Designing an antibody Fv against a DUF4242 protein

The target is a DUF4242 domain-containing protein from Rhodobacterales, possibly just one domain of it.

Target sequence: MDLYIIRRHGIWSNEDELAATNEKSLQVGQEMQDRLRWIRSYAVTEEDGRIGSVCIYEASDREAIREHGQRIGAPSEDVRRAFGTAVKREDPEPVTAV

Starting Fv: VH: EVQLVESGGGLVKPGGSLKLSCTASGFKFSKYLMSWVRQTPEKRLEWVAFINAAGNITYYPDTVKGRFTISRDNAENTLYLQMSSLKSEDTAIYYCARHVLIAMEYWGLGTTLTVSS VL: DIQMTQSPSSLSASLGGRVTITCKASQDIYMFLAWYQHKPGKGPRLLIHYGSILEPGIPSRFSGSGSGRDYSFSISNLEPEDVATYYCLQGRPPDSFGAGTKLELK

The predicted pose of the binder on its target:
Amino acid sequence: MDLYIIRRHGIWSNEDELAATNEKSLQVGQEMQDRLRWIRSYAVTEEDGRIGSVCIYEASDREAIREHGQRIGAPSEDVRRAFGTAVKREDPEPVTAV
Amino acid sequence: EVQLVESGGGLVKPGGSLKLSCTASGFKFSKYLMSWVRQTPEKRLEWVAFINAAGNITYYPDTVKGRFTISRDNAENTLYLQMSSLKSEDTAIYYCARHVLIAMEYWGLGTTLTVSS
Amino acid sequence: DIQMTQSPSSLSASLGGRVTITCKASQDIYMFLAWYQHKPGKGPRLLIHYGSILEPGIPSRFSGSGSGRDYSFSISNLEPEDVATYYCLQGRPPDSFGAGTKLELK
Repeated sequence: MDLYIIRRHGIWSNEDELAATNEKSLQVGQEMQDRLRWIRSYAVTEEDGRIGSVCIYEASDREAIREHGQRIGAPSEDVRRAFGTAVKREDPEPVTAV
Repeated sequence: EVQLVESGGGLVKPGGSLKLSCTASGFKFSKYLMSWVRQTPEKRLEWVAFINAAGNITYYPDTVKGRFTISRDNAENTLYLQMSSLKSEDTAIYYCARHVLIAMEYWGLGTTLTVSS
Repeated sequence: DIQMTQSPSSLSASLGGRVTITCKASQDIYMFLAWYQHKPGKGPRLLIHYGSILEPGIPSRFSGSGSGRDYSFSISNLEPEDVATYYCLQGRPPDSFGAGTKLELK
């Protein structure tokens, strides 16, 4: 399996929509567990105030990523296979909003 | 149930001004990106203004930039469109719309602006 | 600003038939495209978002496809309630609509 980077450019108009997609992503990911595995995601605020993401997945091929995106209602054309990784530091602990 | 109710339309002479309002109910208004869209007499839809949830990011097409101002009052669940220097080309039904994903899913029934001498 | 060229401007088709409407963008819009149905006296109704994703409650006889600059929308098994004007929207500010397609039944 290879590591894939998925960029979604501002497809969510609010946090509730993102949360719903994440729930579906977990459900679909379980159904596809032999073909892909969710590693981590970063949510970002876009210039227009929409929410986008950078997601890191391990997957058997690019088609597994495309199928997962379609089934969760959040397809992306910006999917790239990673050819190398460099780690300087681990990510900081996420700050949980209350 | 999500509802959007536009008001404030009417007949205005060229060069005049008018302010439209849109009252929102059935959802937490302050969380949502909003737009104004108009339908011309030729049955074209034209997007005319966008505002983010906080009200500090706005966009306009060149056809109305400098003449139209979108704003919101999140405490009163109300969206506004201030229009000035009105032209006959601004004659349309004006809709208030709530964004969902990359589109606008919920629309009001519209309020009519007529610009005529 | 992105121009959307929608074709055709009008269609006439038989009950149970199939129609296809196209939108071409003046530059890549990367599937940021939606399709709307609009009937007199109502606000526009979102049918399809992000090129191909059906909104909840929209029948599967509606479909969308495409990528880049070229997008298609189809209705199969036409029903009387499908009489409407249809629009595409490119969904990034500054947003822009296609000119619309009026669908009538023979």

The site is mostly loops, spanning His9 to Asn14, Glu47 and Asp48, and Gly73 to Glu77. Helices contribute Asp16, Glu17 and Gln70, and a strand contributes Gly49 and Arg50.

Antibody residues are marked HC (heavy chain) or LC (light chain), and unmarked residues are the target's. Numbering is sequential along each chain. Each mutant is compared with the baseline, the best design so far. All structures and effects here come from a structural model, and though plausible, none has been verified by experiment.

1. What does HC I57P + HC V100Q + LC Y30Q + LC S52M do? Predicted affinity falls sharply. In the baseline, HC Ile57 in CDR-H2 rests against Asp48, while the other three residues only graze the target. The mutant cannot be placed reliably. Proline may distort CDR-H2, but no single mutation can be blamed.

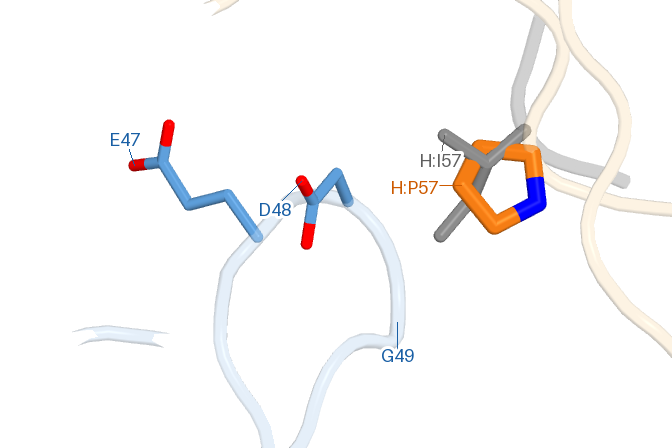
HC I57P near Glu47, Asp48 and Gly49, with the old side chain gray, the new one orange and target residues blue. Here and below, any dashes link polar atoms that lie close in one sampled model; some don't hold up in repeat predictions, and the text doesn't count them.

2. How does HC V100M fare alone? It is computed to be strongly unfavorable. HC Val100 in CDR-H3 only brushes Ser13 and Glu17, yet with methionine the model finds no dependable binding mode. Such light contacts do not explain the loss.

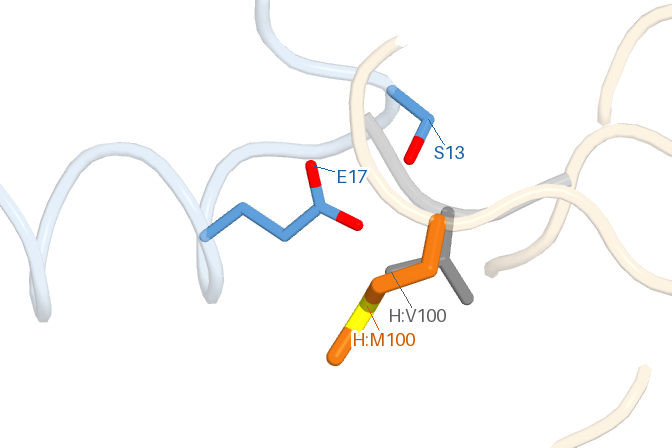
HC V100M beside Ser13 and Glu17.

3. What about HC I102F + LC M31R + LC I53Y? Predicted affinity drops steeply. HC Ile102 lies against Ile11, LC Met31 against Glu77, and LC Ile53 against Gly73 and Pro75. The new arrangement is uncertain. Arginine could in principle pair with Glu77, but the larger side chains may together crowd the interface.

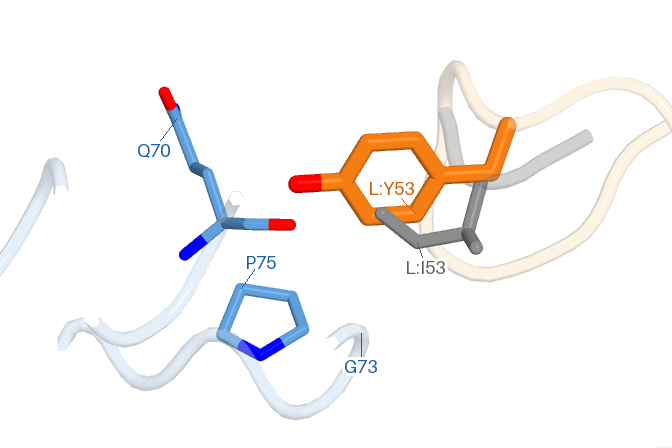
LC I53Y with Gln70, Gly73 and Pro75.

4. What follows from HC L33A + HC L101E + LC S52D? The set is computed to be highly unfavorable, leaving no trustworthy complex. In the baseline, HC Leu33 meets Ser13 and Arg50, and LC Ser52 skims Gln70. HC Leu101 nestles against Trp12 and Glu17, its backbone hydrogen bonding to Glu17 and Arg50. A glutamate there might repel Glu17, though this effect is not isolated.

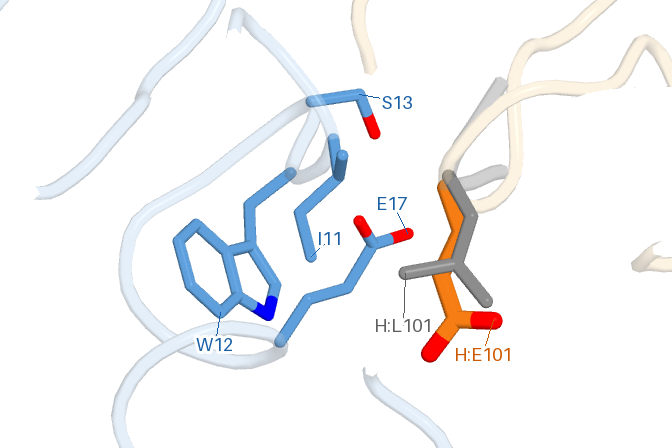
HC L101E amid Ile11, Trp12, Ser13 and Glu17.

5. What is the effect of HC L101I? Predicted affinity falls a long way, and the Fv has no clear placement. Isoleucine matches leucine in size and nonpolar character but branches next to the backbone. That may interfere with the fit against Trp12 or the backbone bonds to Glu17 and Arg50.

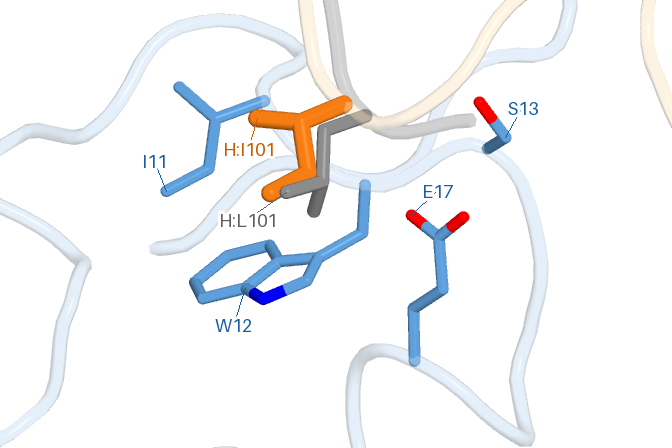
HC L101I alongside Ile11, Trp12, Ser13 and Glu17.

6. And HC F50W + HC L101I + LC G91S? This mutant is also computed to be very unfavorable, with an unresolved binding mode. It enlarges HC Phe50, which contacts Asp48, and LC Gly91, which just reaches Arg50. Since HC L101I is damaging alone, we learn only that these additions do not rescue it.

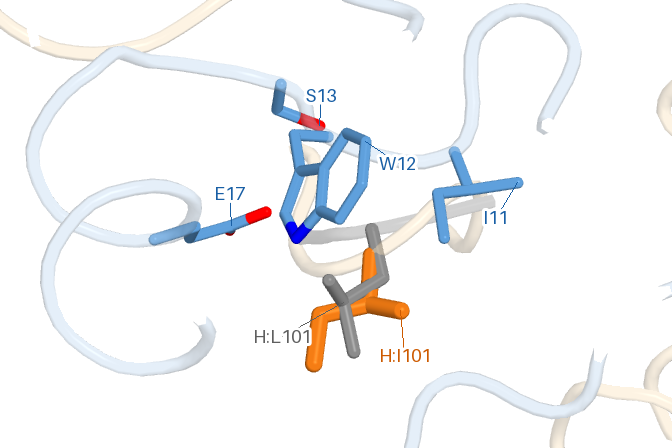
HC L101I of the combined mutant, with Ile11, Trp12, Ser13 and Glu17.

7. What does LC Y30W bring? Predicted affinity is essentially unchanged. This CDR-L1 tyrosine has only a glancing contact with Glu77, whereas tryptophan settles against His9. The new contact brings no clear gain, so the starting Fv remains the baseline.

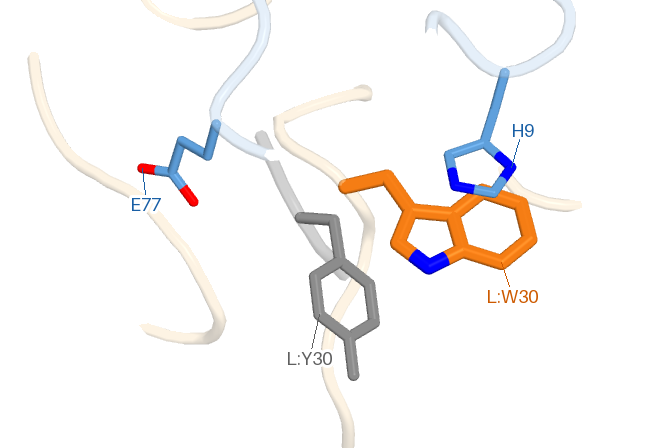
LC Y30W with His9 and Glu77.

8. How does HC L101M compare? Predicted affinity rises, and the mutant becomes the baseline. Methionine keeps leucine's contacts with Trp12 and Glu17 and the backbone bonds to Glu17 and Arg50. It also reaches Ile11 and gains a backbone hydrogen bond to Ser13. A flexible, unbranched nonpolar chain probably follows this surface better than leucine or isoleucine.

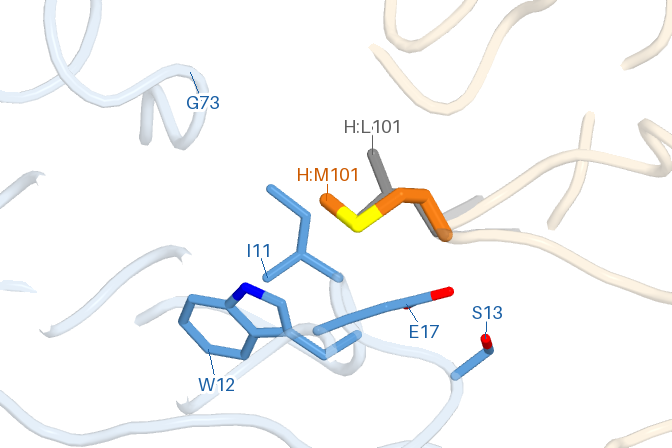
HC L101M among Ile11, Trp12, Ser13, Glu17 and Gly73.

9. What happens with HC V100P? It is computed to be severely unfavorable, and no convincing complex emerges. Valine's contacts with Ser13 and Glu17 are slight, so the cause may lie in the backbone, which proline could constrain right next to HC Met101.

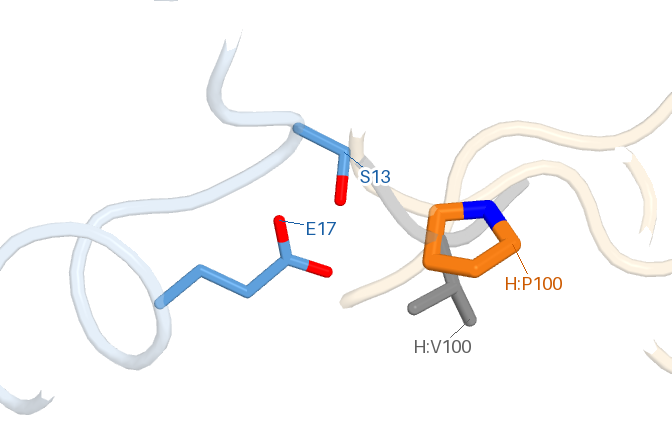
HC V100P near Ser13 and Glu17.

10. What does HC Y32F + HC Y59W + LC Y50R give? A large fall in predicted affinity results, with the Fv's position in doubt. In the baseline, HC Tyr32 grazes Asn14 and HC Tyr59 leans on Asp48. LC Tyr50 covers Ile11 and Pro75 and hydrogen bonds to the Pro75 backbone. Arginine may suit that nonpolar patch poorly, but either HC mutation could contribute.

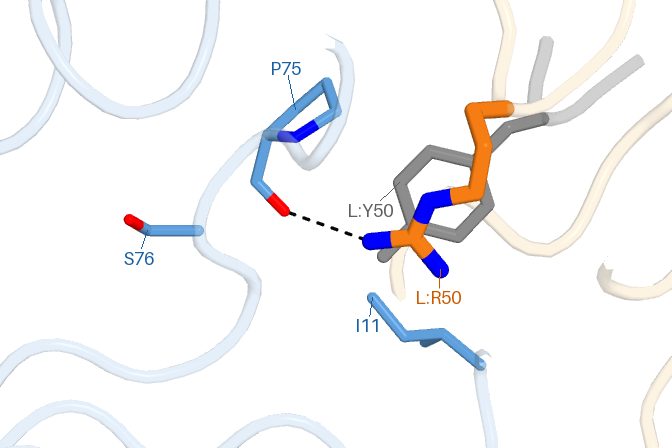
LC Y50R with Ile11, Pro75 and Ser76.

11. Where does LC F32H lead? It is computed to be favorable and is carried forward. In the baseline, this CDR-L1 phenylalanine lies against Gly10. Histidine keeps that contact and hydrogen bonds to the His9 backbone, while LC Tyr30 comes to rest on His9. A ring with polar nitrogens seems well matched to exposed loop backbone.

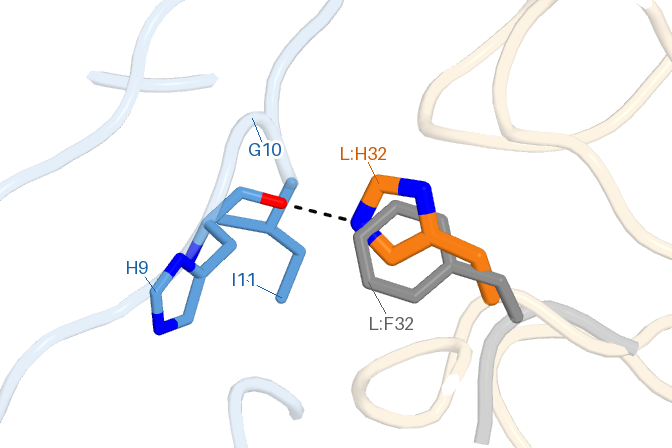
LC F32H beside His9, Gly10 and Ile11.

12. What comes of LC S52T? Predicted affinity stays about level. This CDR-L2 serine has no consistent target contact in the baseline, and threonine merely brushes Gln70 and Pro75. The extra methyl group apparently adds little, and serine stays.

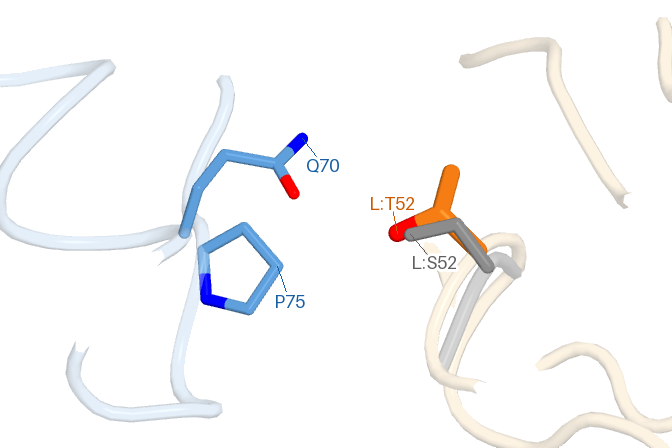
LC S52T near Gln70 and Pro75.

13. How about HC Y59N + LC S52H + LC R92S? Predicted affinity falls heavily, and the model cannot settle on a complex. HC Tyr59 contacts Asp48, LC Arg92 skims His9, and LC Ser52 makes no lasting contact. Losing the ring beside Asp48 is a plausible cause, though untested alone.

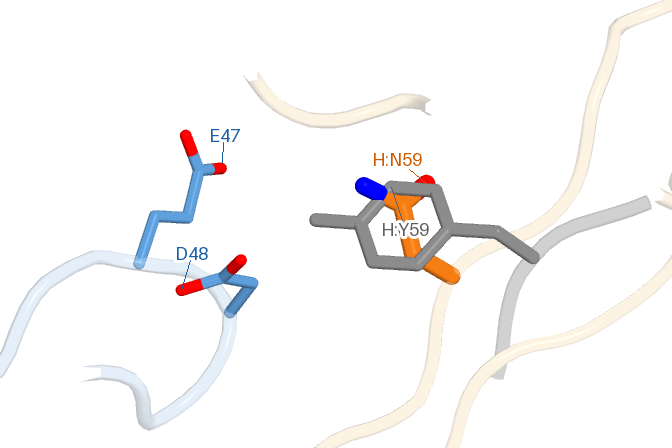
HC Y59N with Glu47 and Asp48.

14. What does HC H99Q change? It is computed to be unfavorable, although glutamine preserves this CDR-H3 histidine's hydrogen bond to Arg50. Elsewhere, HC Met101 loses its backbone bond to Ser13, LC His32 shifts from Gly10 to His9, and LC Met31 and LC Ile53 gain contact with Pro75. The histidine ring may help seat the surrounding loops.

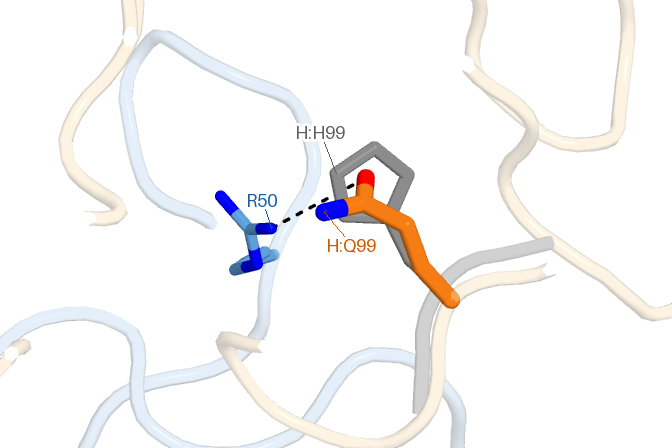
HC H99Q next to Arg50.

15. What is the result of HC V100F + LC Y50A + LC I53V? Predicted affinity rises, making this the baseline. LC Ala50 still touches Pro75 but gives up tyrosine's hydrogen bond and Ile11 contact. LC Val53 meets both Gly73 and Pro75, where isoleucine met only Gly73. LC Met31 also reaches Pro75, and LC Ser52 hydrogen bonds to Gln70, while HC Met101 loses its Ser13 bond. Smaller side chains may let CDR-L2 approach more closely, but credit belongs to the set. HC Phe100, like valine, only grazes Ser13 and Glu17, so contacts do not reveal why it is tolerated here when methionine was not earlier.

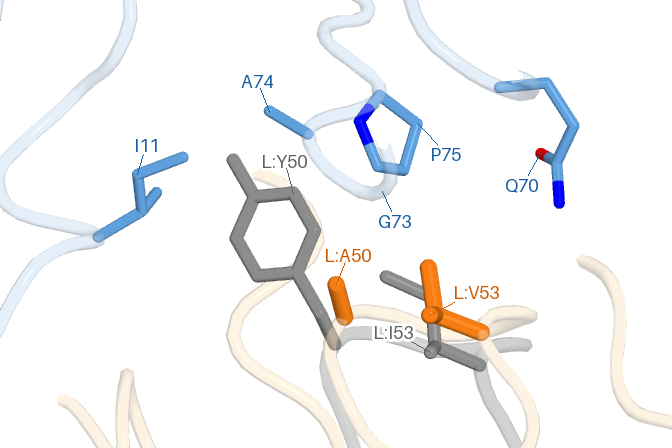
LC I53V + LC Y50A with Ile11, Gln70, Gly73, Ala74 and Pro75.

16. What does HC L33I + LC Y30S + LC M31L + LC E55Q do? The combination is computed to be favorable and is kept. LC Leu31 adds Ser76 to methionine's contacts with Pro75 and Glu77. HC Ile33 retains Ser13 but loses Arg50, and LC Ser30 leaves His9 and just reaches Glu77. LC position 55 has no regular target contact before or after. LC Asp28 ends up near the like-charged Glu77, a possible cost. Better packing along this loop and one less negative charge facing an acidic target may help, but neither is isolated.

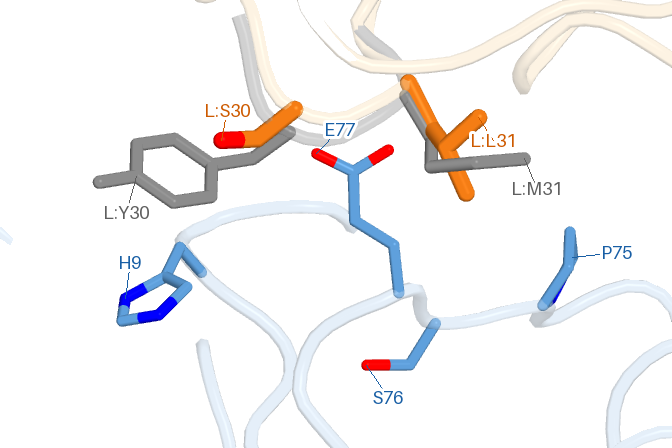
LC M31L + LC Y30S with His9, Pro75, Ser76 and Glu77.

This last mutant is the best overall, with a confidently modelled interface and predicted affinity far above the start. It carries HC L33I + V100F + L101M and LC Y30S + M31L + F32H + Y50A + I53V + E55Q.

Final Fv: VH: EVQLVESGGGLVKPGGSLKLSCTASGFKFSKYIMSWVRQTPEKRLEWVAFINAAGNITYYPDTVKGRFTISRDNAENTLYLQMSSLKSEDTAIYYCARHFMIAMEYWGLGTTLTVSS VL: DIQMTQSPSSLSASLGGRVTITCKASQDISLHLAWYQHKPGKGPRLLIHAGSVLQPGIPSRFSGSGSGRDYSFSISNLEPEDVATYYCLQGRPPDSFGAGTKLELK

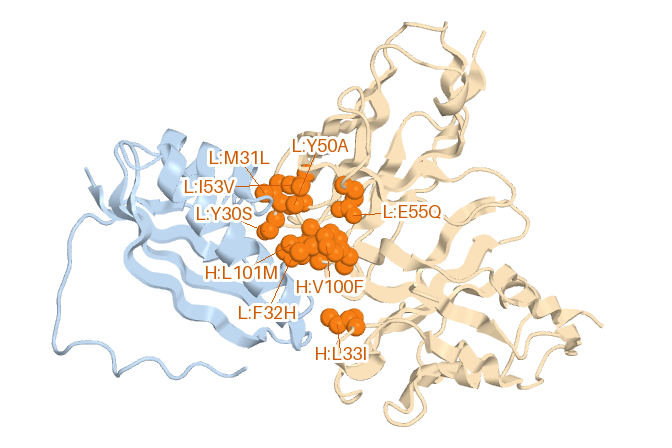
The final complex, with the target pale blue, the binder pale orange and side chains that differ from the start as orange spheres.

What does this target want from a binder? The predictions favor a flexible nonpolar side chain at HC 101, against Ile11, Trp12 and Glu17, with its backbone bonded to Glu17 and Arg50. They also favor histidine at HC 99, facing Arg50, and at LC 32, bonding to the His9 and Gly10 backbone. These choices are supported by single mutations.

Less directly, they favor compact nonpolar residues around Pro75 (LC Leu31, Ala50 and Val53), with LC Ser52 bonding to Gln70. The best design also retains HC Lys31 paired with Asp16, HC Ile102 against Ile11, and HC Phe50, Ile57 and Tyr59 around Asp48.

The predictions argue against isoleucine at HC 101, methionine or proline at HC 100, and glutamine at HC 99. Acid at HC 101, arginine at LC 50 and changes around Asp48 also warrant caution, though they appear only in combinations.